The target is a bacterial cell wall hydrolase: MWSYYEIVMLALTIWREARGETREAKIAVAHTIVNRVNNPGWWGNDIISVLTKKWQYSSMTDPNDRQLTNWPKTGDPVFSECLEIARSVVDGSHKSPLKGIDSYYDDSLKGNAIPKWAKENPDRLVGKIGRLNFYNLDKDVER

The starting design is a 91-residue minibinder: MSEEERKLLQRTVRKLARTALKFGLSPGEVDRELEPFRKVATPEQMKEAIRIAFRMLVRSLKKSKSMEEAEEILYKFSAVFATLEKILKRM

Here is the predicted structure of the unmutated complex.
Amino acid sequence: MWSYYEIVMLALTIWREARGETREAKIAVAHTIVNRVNNPGWWGNDIISVLTKKWQYSSMTDPNDRQLTNWPKTGDPVFSECLEIARSVVDGSHKSPLKGIDSYYDDSLKGNAIPKWAKENPDRLVGKIGRLNFYNLDKDVER
Amino acid sequence: MSEEERKLLQRTVRKLARTALKFGLSPGEVDRELEPFRKVATPEQMKEAIRIAFRMLVRSLKKSKSMEEAEEILYKFSAVFATLEKILKRM
């Protein structure tokens, strides 16, 4: 069972990573995070360690990421959607649109900007939702 | 900054977080309190300050008794985080 703080932190991450994406993409992003938390060790051992792992969610840790100064205002309808998605993914009400996803990158990344892990693992691509390319990098992640 | 100034920054961030949680704070209020450090802090010292505010946010969220309270705690910290991150981004 996820605590209220874990759900709020998940919602903030969805909002920072995908607030301009479709609802389906937001649900998929939420599932990558939940799948990492549910398969501890490699990704981190809890929601906070997963979300603050340096190279994984730069919007939460990287001073050069333009999302670092973005915080939802009280009553932000997109953040409210992200909270609802976070709760629904955690309680199982929203199934993942793509099986086994644990990673993604945005189409804005081109050429050498594409993450090395994506370029080295083309066979681990699961699917694309909107601008986001979703991968299963850890074979132990099955949902 | 000197070790004493580094410790003062850390105490200031803790005070801002407690004040934000208890009374609320505007970005302008946070900015005024952080002004003495803007030109003298290093990026590493500002990252340390952000980590302190983050740990206080997590501690406060862990005490919440409802989603509404947790959401409100997040909003109460927003001026502190936005200001600290803005200072760091401009370094």

All structures and outcomes here are computed predictions, and none was measured by experiment.

Assume L74→E is introduced into the starting binder, the initial parent. Is binding predicted to drop? Yes, it is predicted to drop sharply. L74, on binder helix 4, rests against target V8, W71 and F79, whereas the mutant cannot be placed reliably on the target. Burying a charge among these nonpolar side chains is probably too costly. The parent is kept.

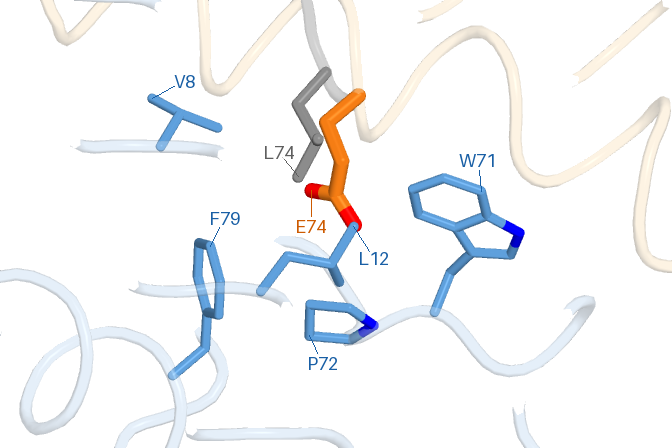
L74→E, with the old side chain in gray, the new one in orange, and target V8, L12, W71, P72 and F79 in blue. Only one of the repeated predictions is pictured each time, with dashes for its possible hydrogen bonds; the text counts only contacts that most of the models share.

Relative to the parent, would M67→W be expected to raise or lower binding? Lower it, most likely. M67, on helix 4, fits against target Y4, I7 and L83, and with tryptophan no dependable model of the complex emerges. A large, rigid ring may not fit where flexible methionine does, and M67 stays.

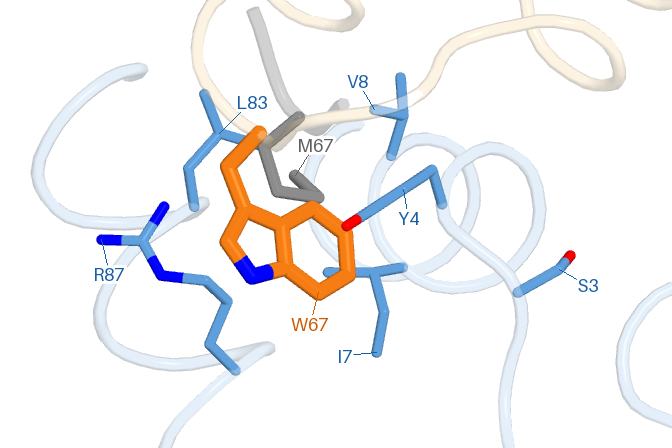
M67→W, with target Y4, I7, V8, L83 and R87.

What is the expected outcome of F81→V? Binding is likely comparable to the parent's. Both side chains touch target W71 from helix 4, which suggests that this contact does not require an aromatic ring. The mutation is not carried forward.

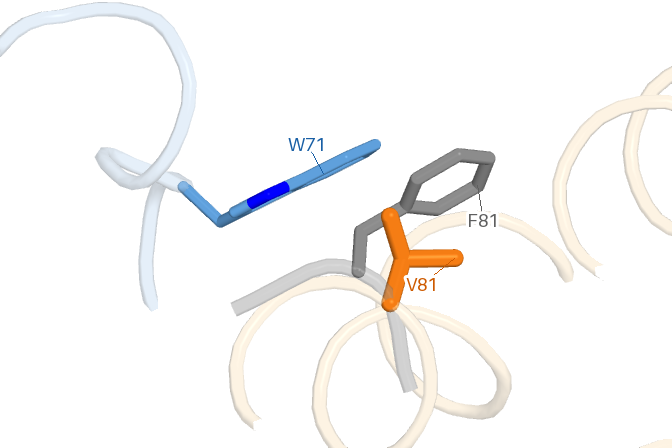
F81→V beside target W71.

Does the E85→G mutant lose or gain predicted affinity? It gains a great deal and becomes the parent. E85, on helix 4, lies against target T69, which glycine only grazes. Since glycine adds no contact and usually destabilizes helices, the benefit plausibly comes from removing a bulky, charged group that suits this spot poorly.

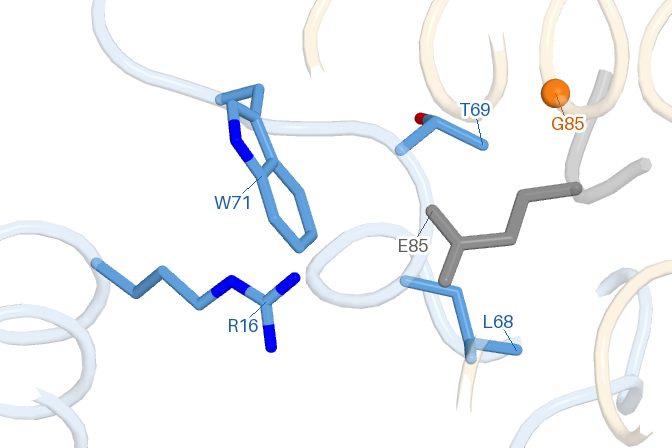
E85→G, with target R16, L68, T69 and W71.

What happens when this new parent carries F81→L? Binding is predicted to improve, and the mutation is kept. Leucine preserves the contact with target W71. Binder F54 now reaches that ring too, while binder S78 leaves it to hydrogen-bond with the backbone of target P72. Binder L74 loses a backbone hydrogen bond to W71, and binder Y75 loses touch with P72. Leucine may fit better than the larger phenylalanine or shorter valine, although the valine result comes from a different parent.

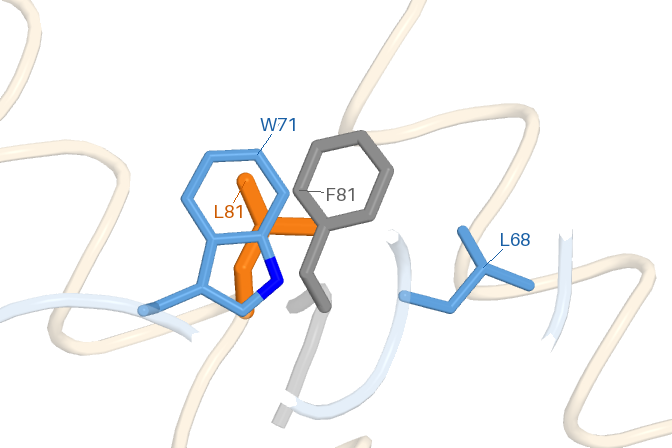
F81→L, with target L68 and W71.

Does S26→D sacrifice binding strength? No, predicted strength is preserved. Neither residue at this binder loop position makes lasting contact with the target. A hydrogen bond appears elsewhere, between binder E71 and target S80, without evident benefit. The parent is unchanged.

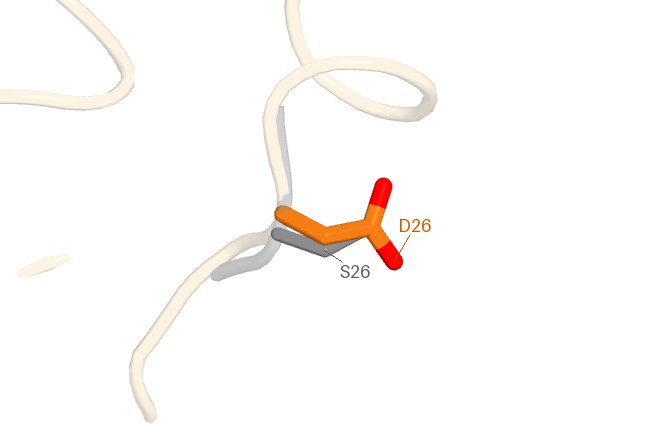
S26→D, with no target residue near enough to show.

Suppose S78→L is introduced. Is binding predicted to drop? No, it is predicted to stay level, and serine remains. On helix 4, leucine replaces the hydrogen bond to the backbone of target P72 with packing against that residue. Binder R51 meets target L68, binder E71 forms a salt bridge with target R87, and binder A79 gains a backbone hydrogen bond to target T74. However, binder L57 and L74 lose target W71, and binder Y75 loses target K73, so gains and losses may cancel.

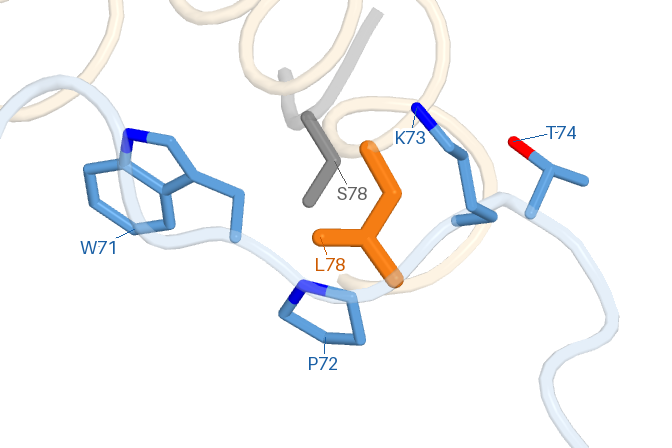
S78→L, with target W71, P72, K73 and T74.

Would K65→G be expected to raise or lower binding? Neither; it likely leaves binding unchanged. K65 sits in a binder loop and only brushes target Y4, as does glycine, so its side chain seems to contribute little. Binder E71 again gains a hydrogen bond to target S80, but the parent stands.

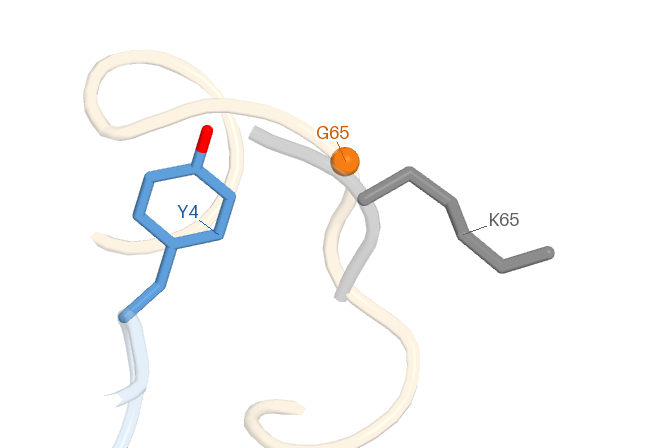
K65→G near target Y4.

How is Y75→N expected to compare with the parent? Binding is likely much impaired, so tyrosine stays. From helix 4, Y75 spreads across target K73, T74, G75 and F79 and hydrogen-bonds to target S80. Asparagine engages only T74, through packing and a backbone hydrogen bond. Binder L74 also loses target V8, and binder S78 loses its bond to target P72. The small amide apparently cannot replace the ring's reach and broad surface.

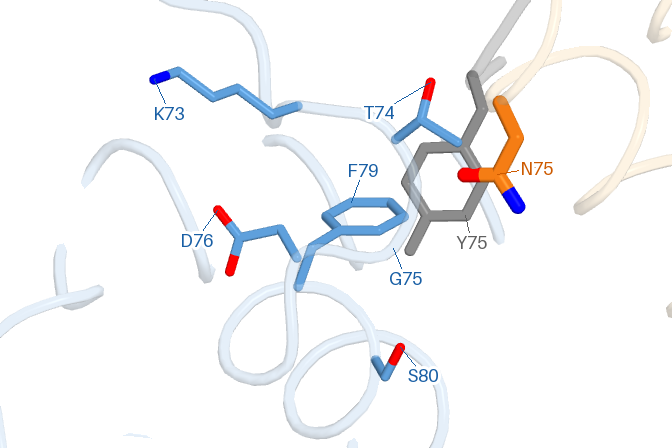
Y75→N, with target K73, T74, G75, D76, F79 and S80.

Does the K62→L mutant lose or gain predicted affinity? It does neither, and is set aside. Lysine and leucine both lean on target Y5 from helix 3. The hydrocarbon part of lysine probably already supplies what leucine offers the ring.

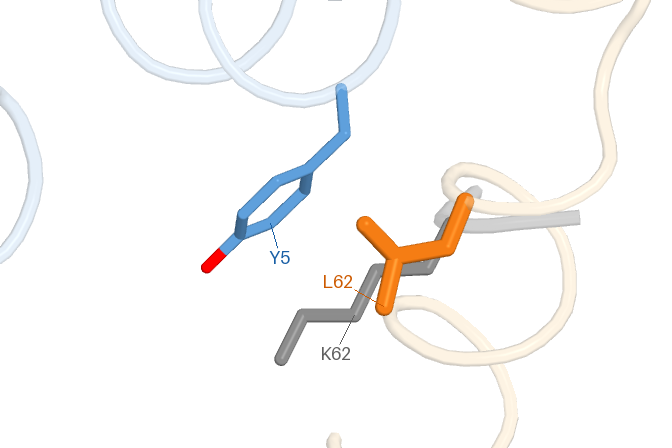
K62→L beside target Y5.

What happens when the binder carries A79→K? Modelled binding stays level, and the parent is retained. Although this position is on helix 4, neither alanine nor the longer, charged lysine engages the target consistently.

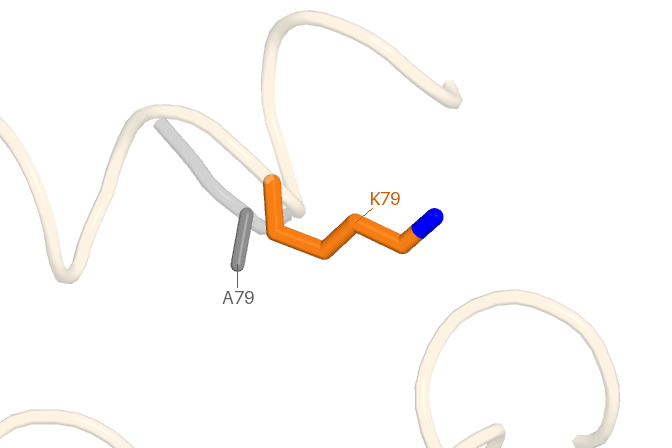
A79→K, with no target residue close enough to draw.

Does F54→Y cost any binding strength? No, strength is predicted to hold. On helix 3, tyrosine keeps phenylalanine's contact with target W71 and adds one with target M9. The shared aromatic ring may be what matters, since the extra contact brings no clear advantage. F54 stays.

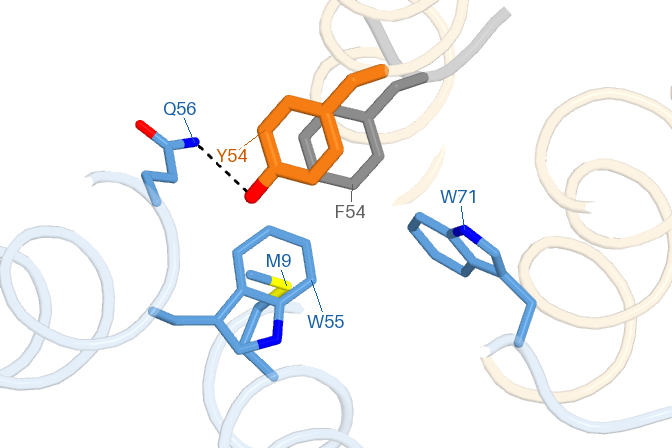
F54→Y, with target M9, W55, Q56 and W71.

Assume K65→R is introduced. Is binding predicted to fall? No, it is predicted to remain about the same. Arginine, like lysine, scarcely reaches target Y4, though binder Y75 picks up target P72. As with glycine, this loop position appears tolerant, and the parent is unchanged.

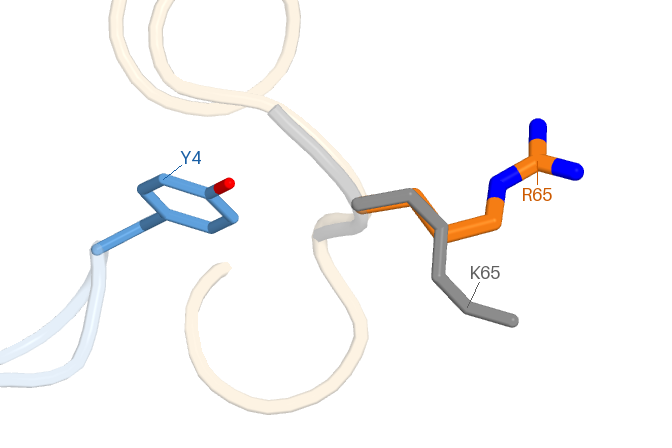
K65→R near target Y4.

Relative to the parent, would R51→N be expected to strengthen or weaken binding? Most likely neither, so arginine stays. In this comparison, neither side chain holds a steady contact with the target from helix 3. The hydrogen bond between binder E71 and target S80 appears once more, again without an overall gain.

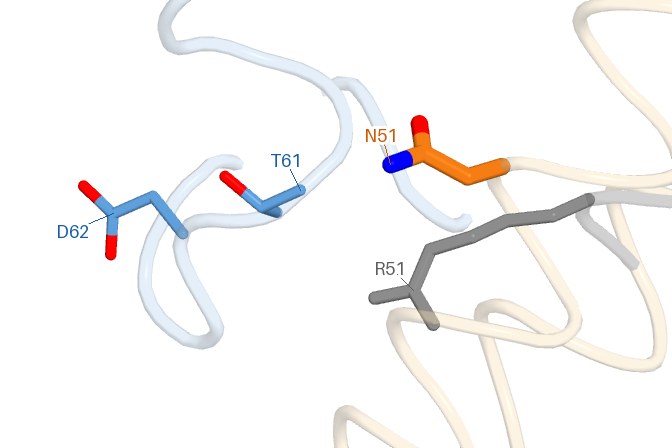
R51→N, with target T61 and D62.

What is the expected outcome of L74→I? Binding is likely impaired, and leucine is retained. Isoleucine still meets target V8 and F79 but exchanges target W71 for P72. Its branch lies closer to the backbone, which may fit this patch less well. Together with the glutamate mutant, this suggests that position 74 needs both nonpolar character and a particular shape.

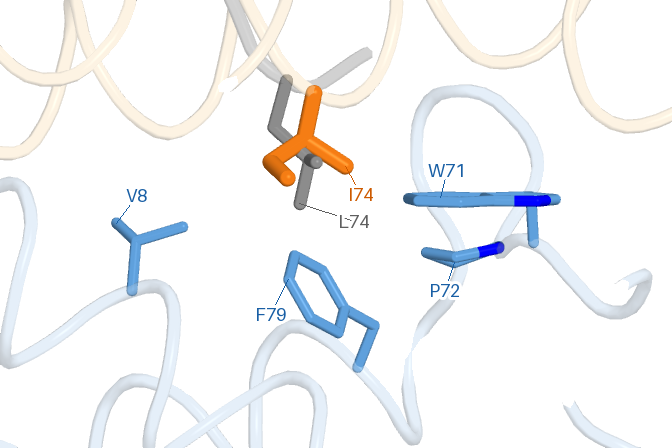
L74→I, with target V8, W71, P72 and F79.

Does the A17→D mutant lose or gain predicted affinity? It gains, and becomes the parent. Position 17, on helix 1, has no persistent target contact before or after. Elsewhere, binder F54 gains target M60, binder Y75 gains target P72, and binder S78 trades its hydrogen bond to P72 for packing against target W71, which binder L74 no longer touches. The contacts do not explain how this distant mutation helps.

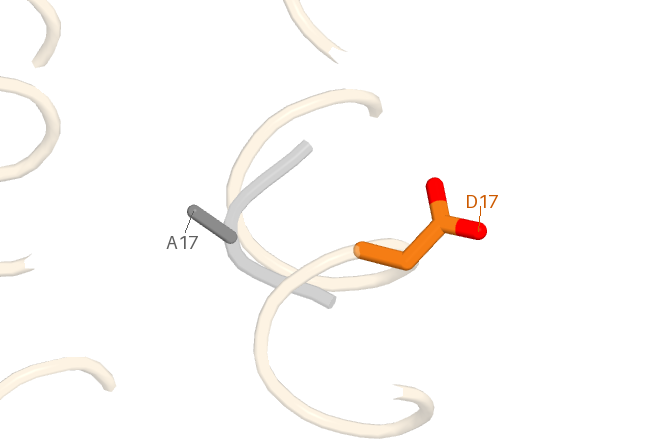
A17→D, with the old binder laid onto the new pose and no target residue near enough to show.

What happens when the binder carries K86→D? Binding is expected to stay level, and the mutation is not kept. K86, on helix 4, touches target T69, whereas aspartate finds no steady partner. That contact therefore seems dispensable.

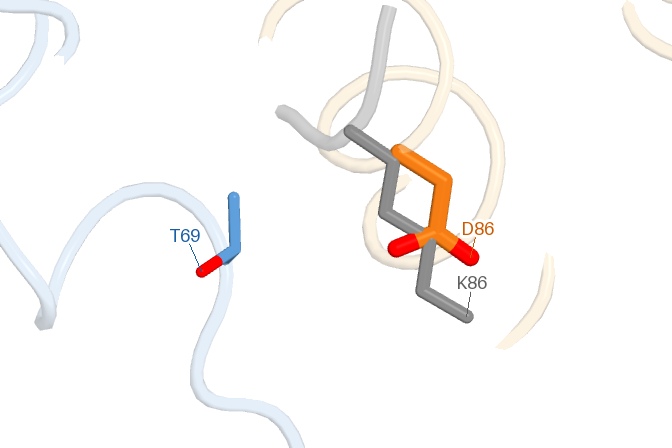
K86→D near target T69.

The best design overall carries A17→D + F81→L + E85→G and is predicted to bind far better than the starting design, with a confidently modelled interface: MSEEERKLLQRTVRKLDRTALKFGLSPGEVDRELEPFRKVATPEQMKEAIRIAFRMLVRSLKKSKSMEEAEEILYKFSAVLATLGKILKRM

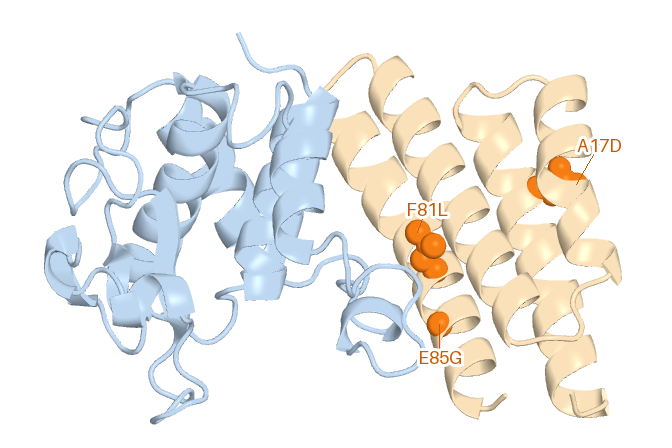
The final complex, with the target in pale blue, the binder in pale orange, and side chains that differ from the start as orange spheres.

The predictions favor a binder that presents a largely nonpolar face along helices 3 and 4. On helix 4, they favor flexible M67 against target Y4 and I7, leucine at 74 against target V8 and F79, and tyrosine at 75 across the target loop from P72 to G75 and onto F79. Target W71 is surrounded by binder F54, L57, S78, L81 and A82, with leucine preferred to phenylalanine at 81, while binder V58, L61 and K62 cover target Y5. Glycine is strongly preferred to glutamate at binder position 85, near target T69, and aspartate is favored at binder position 17 for reasons that remain unclear.

Binder positions 26, 51, 54, 62, 65, 78, 79 and 86 accept the substitutions tried without clear gain, even when new contacts appear. What the predictions advise against in the binder is a negative charge or beta branching at 74, a bulky ring at 67, a short polar side chain at 75, and glutamate at 85.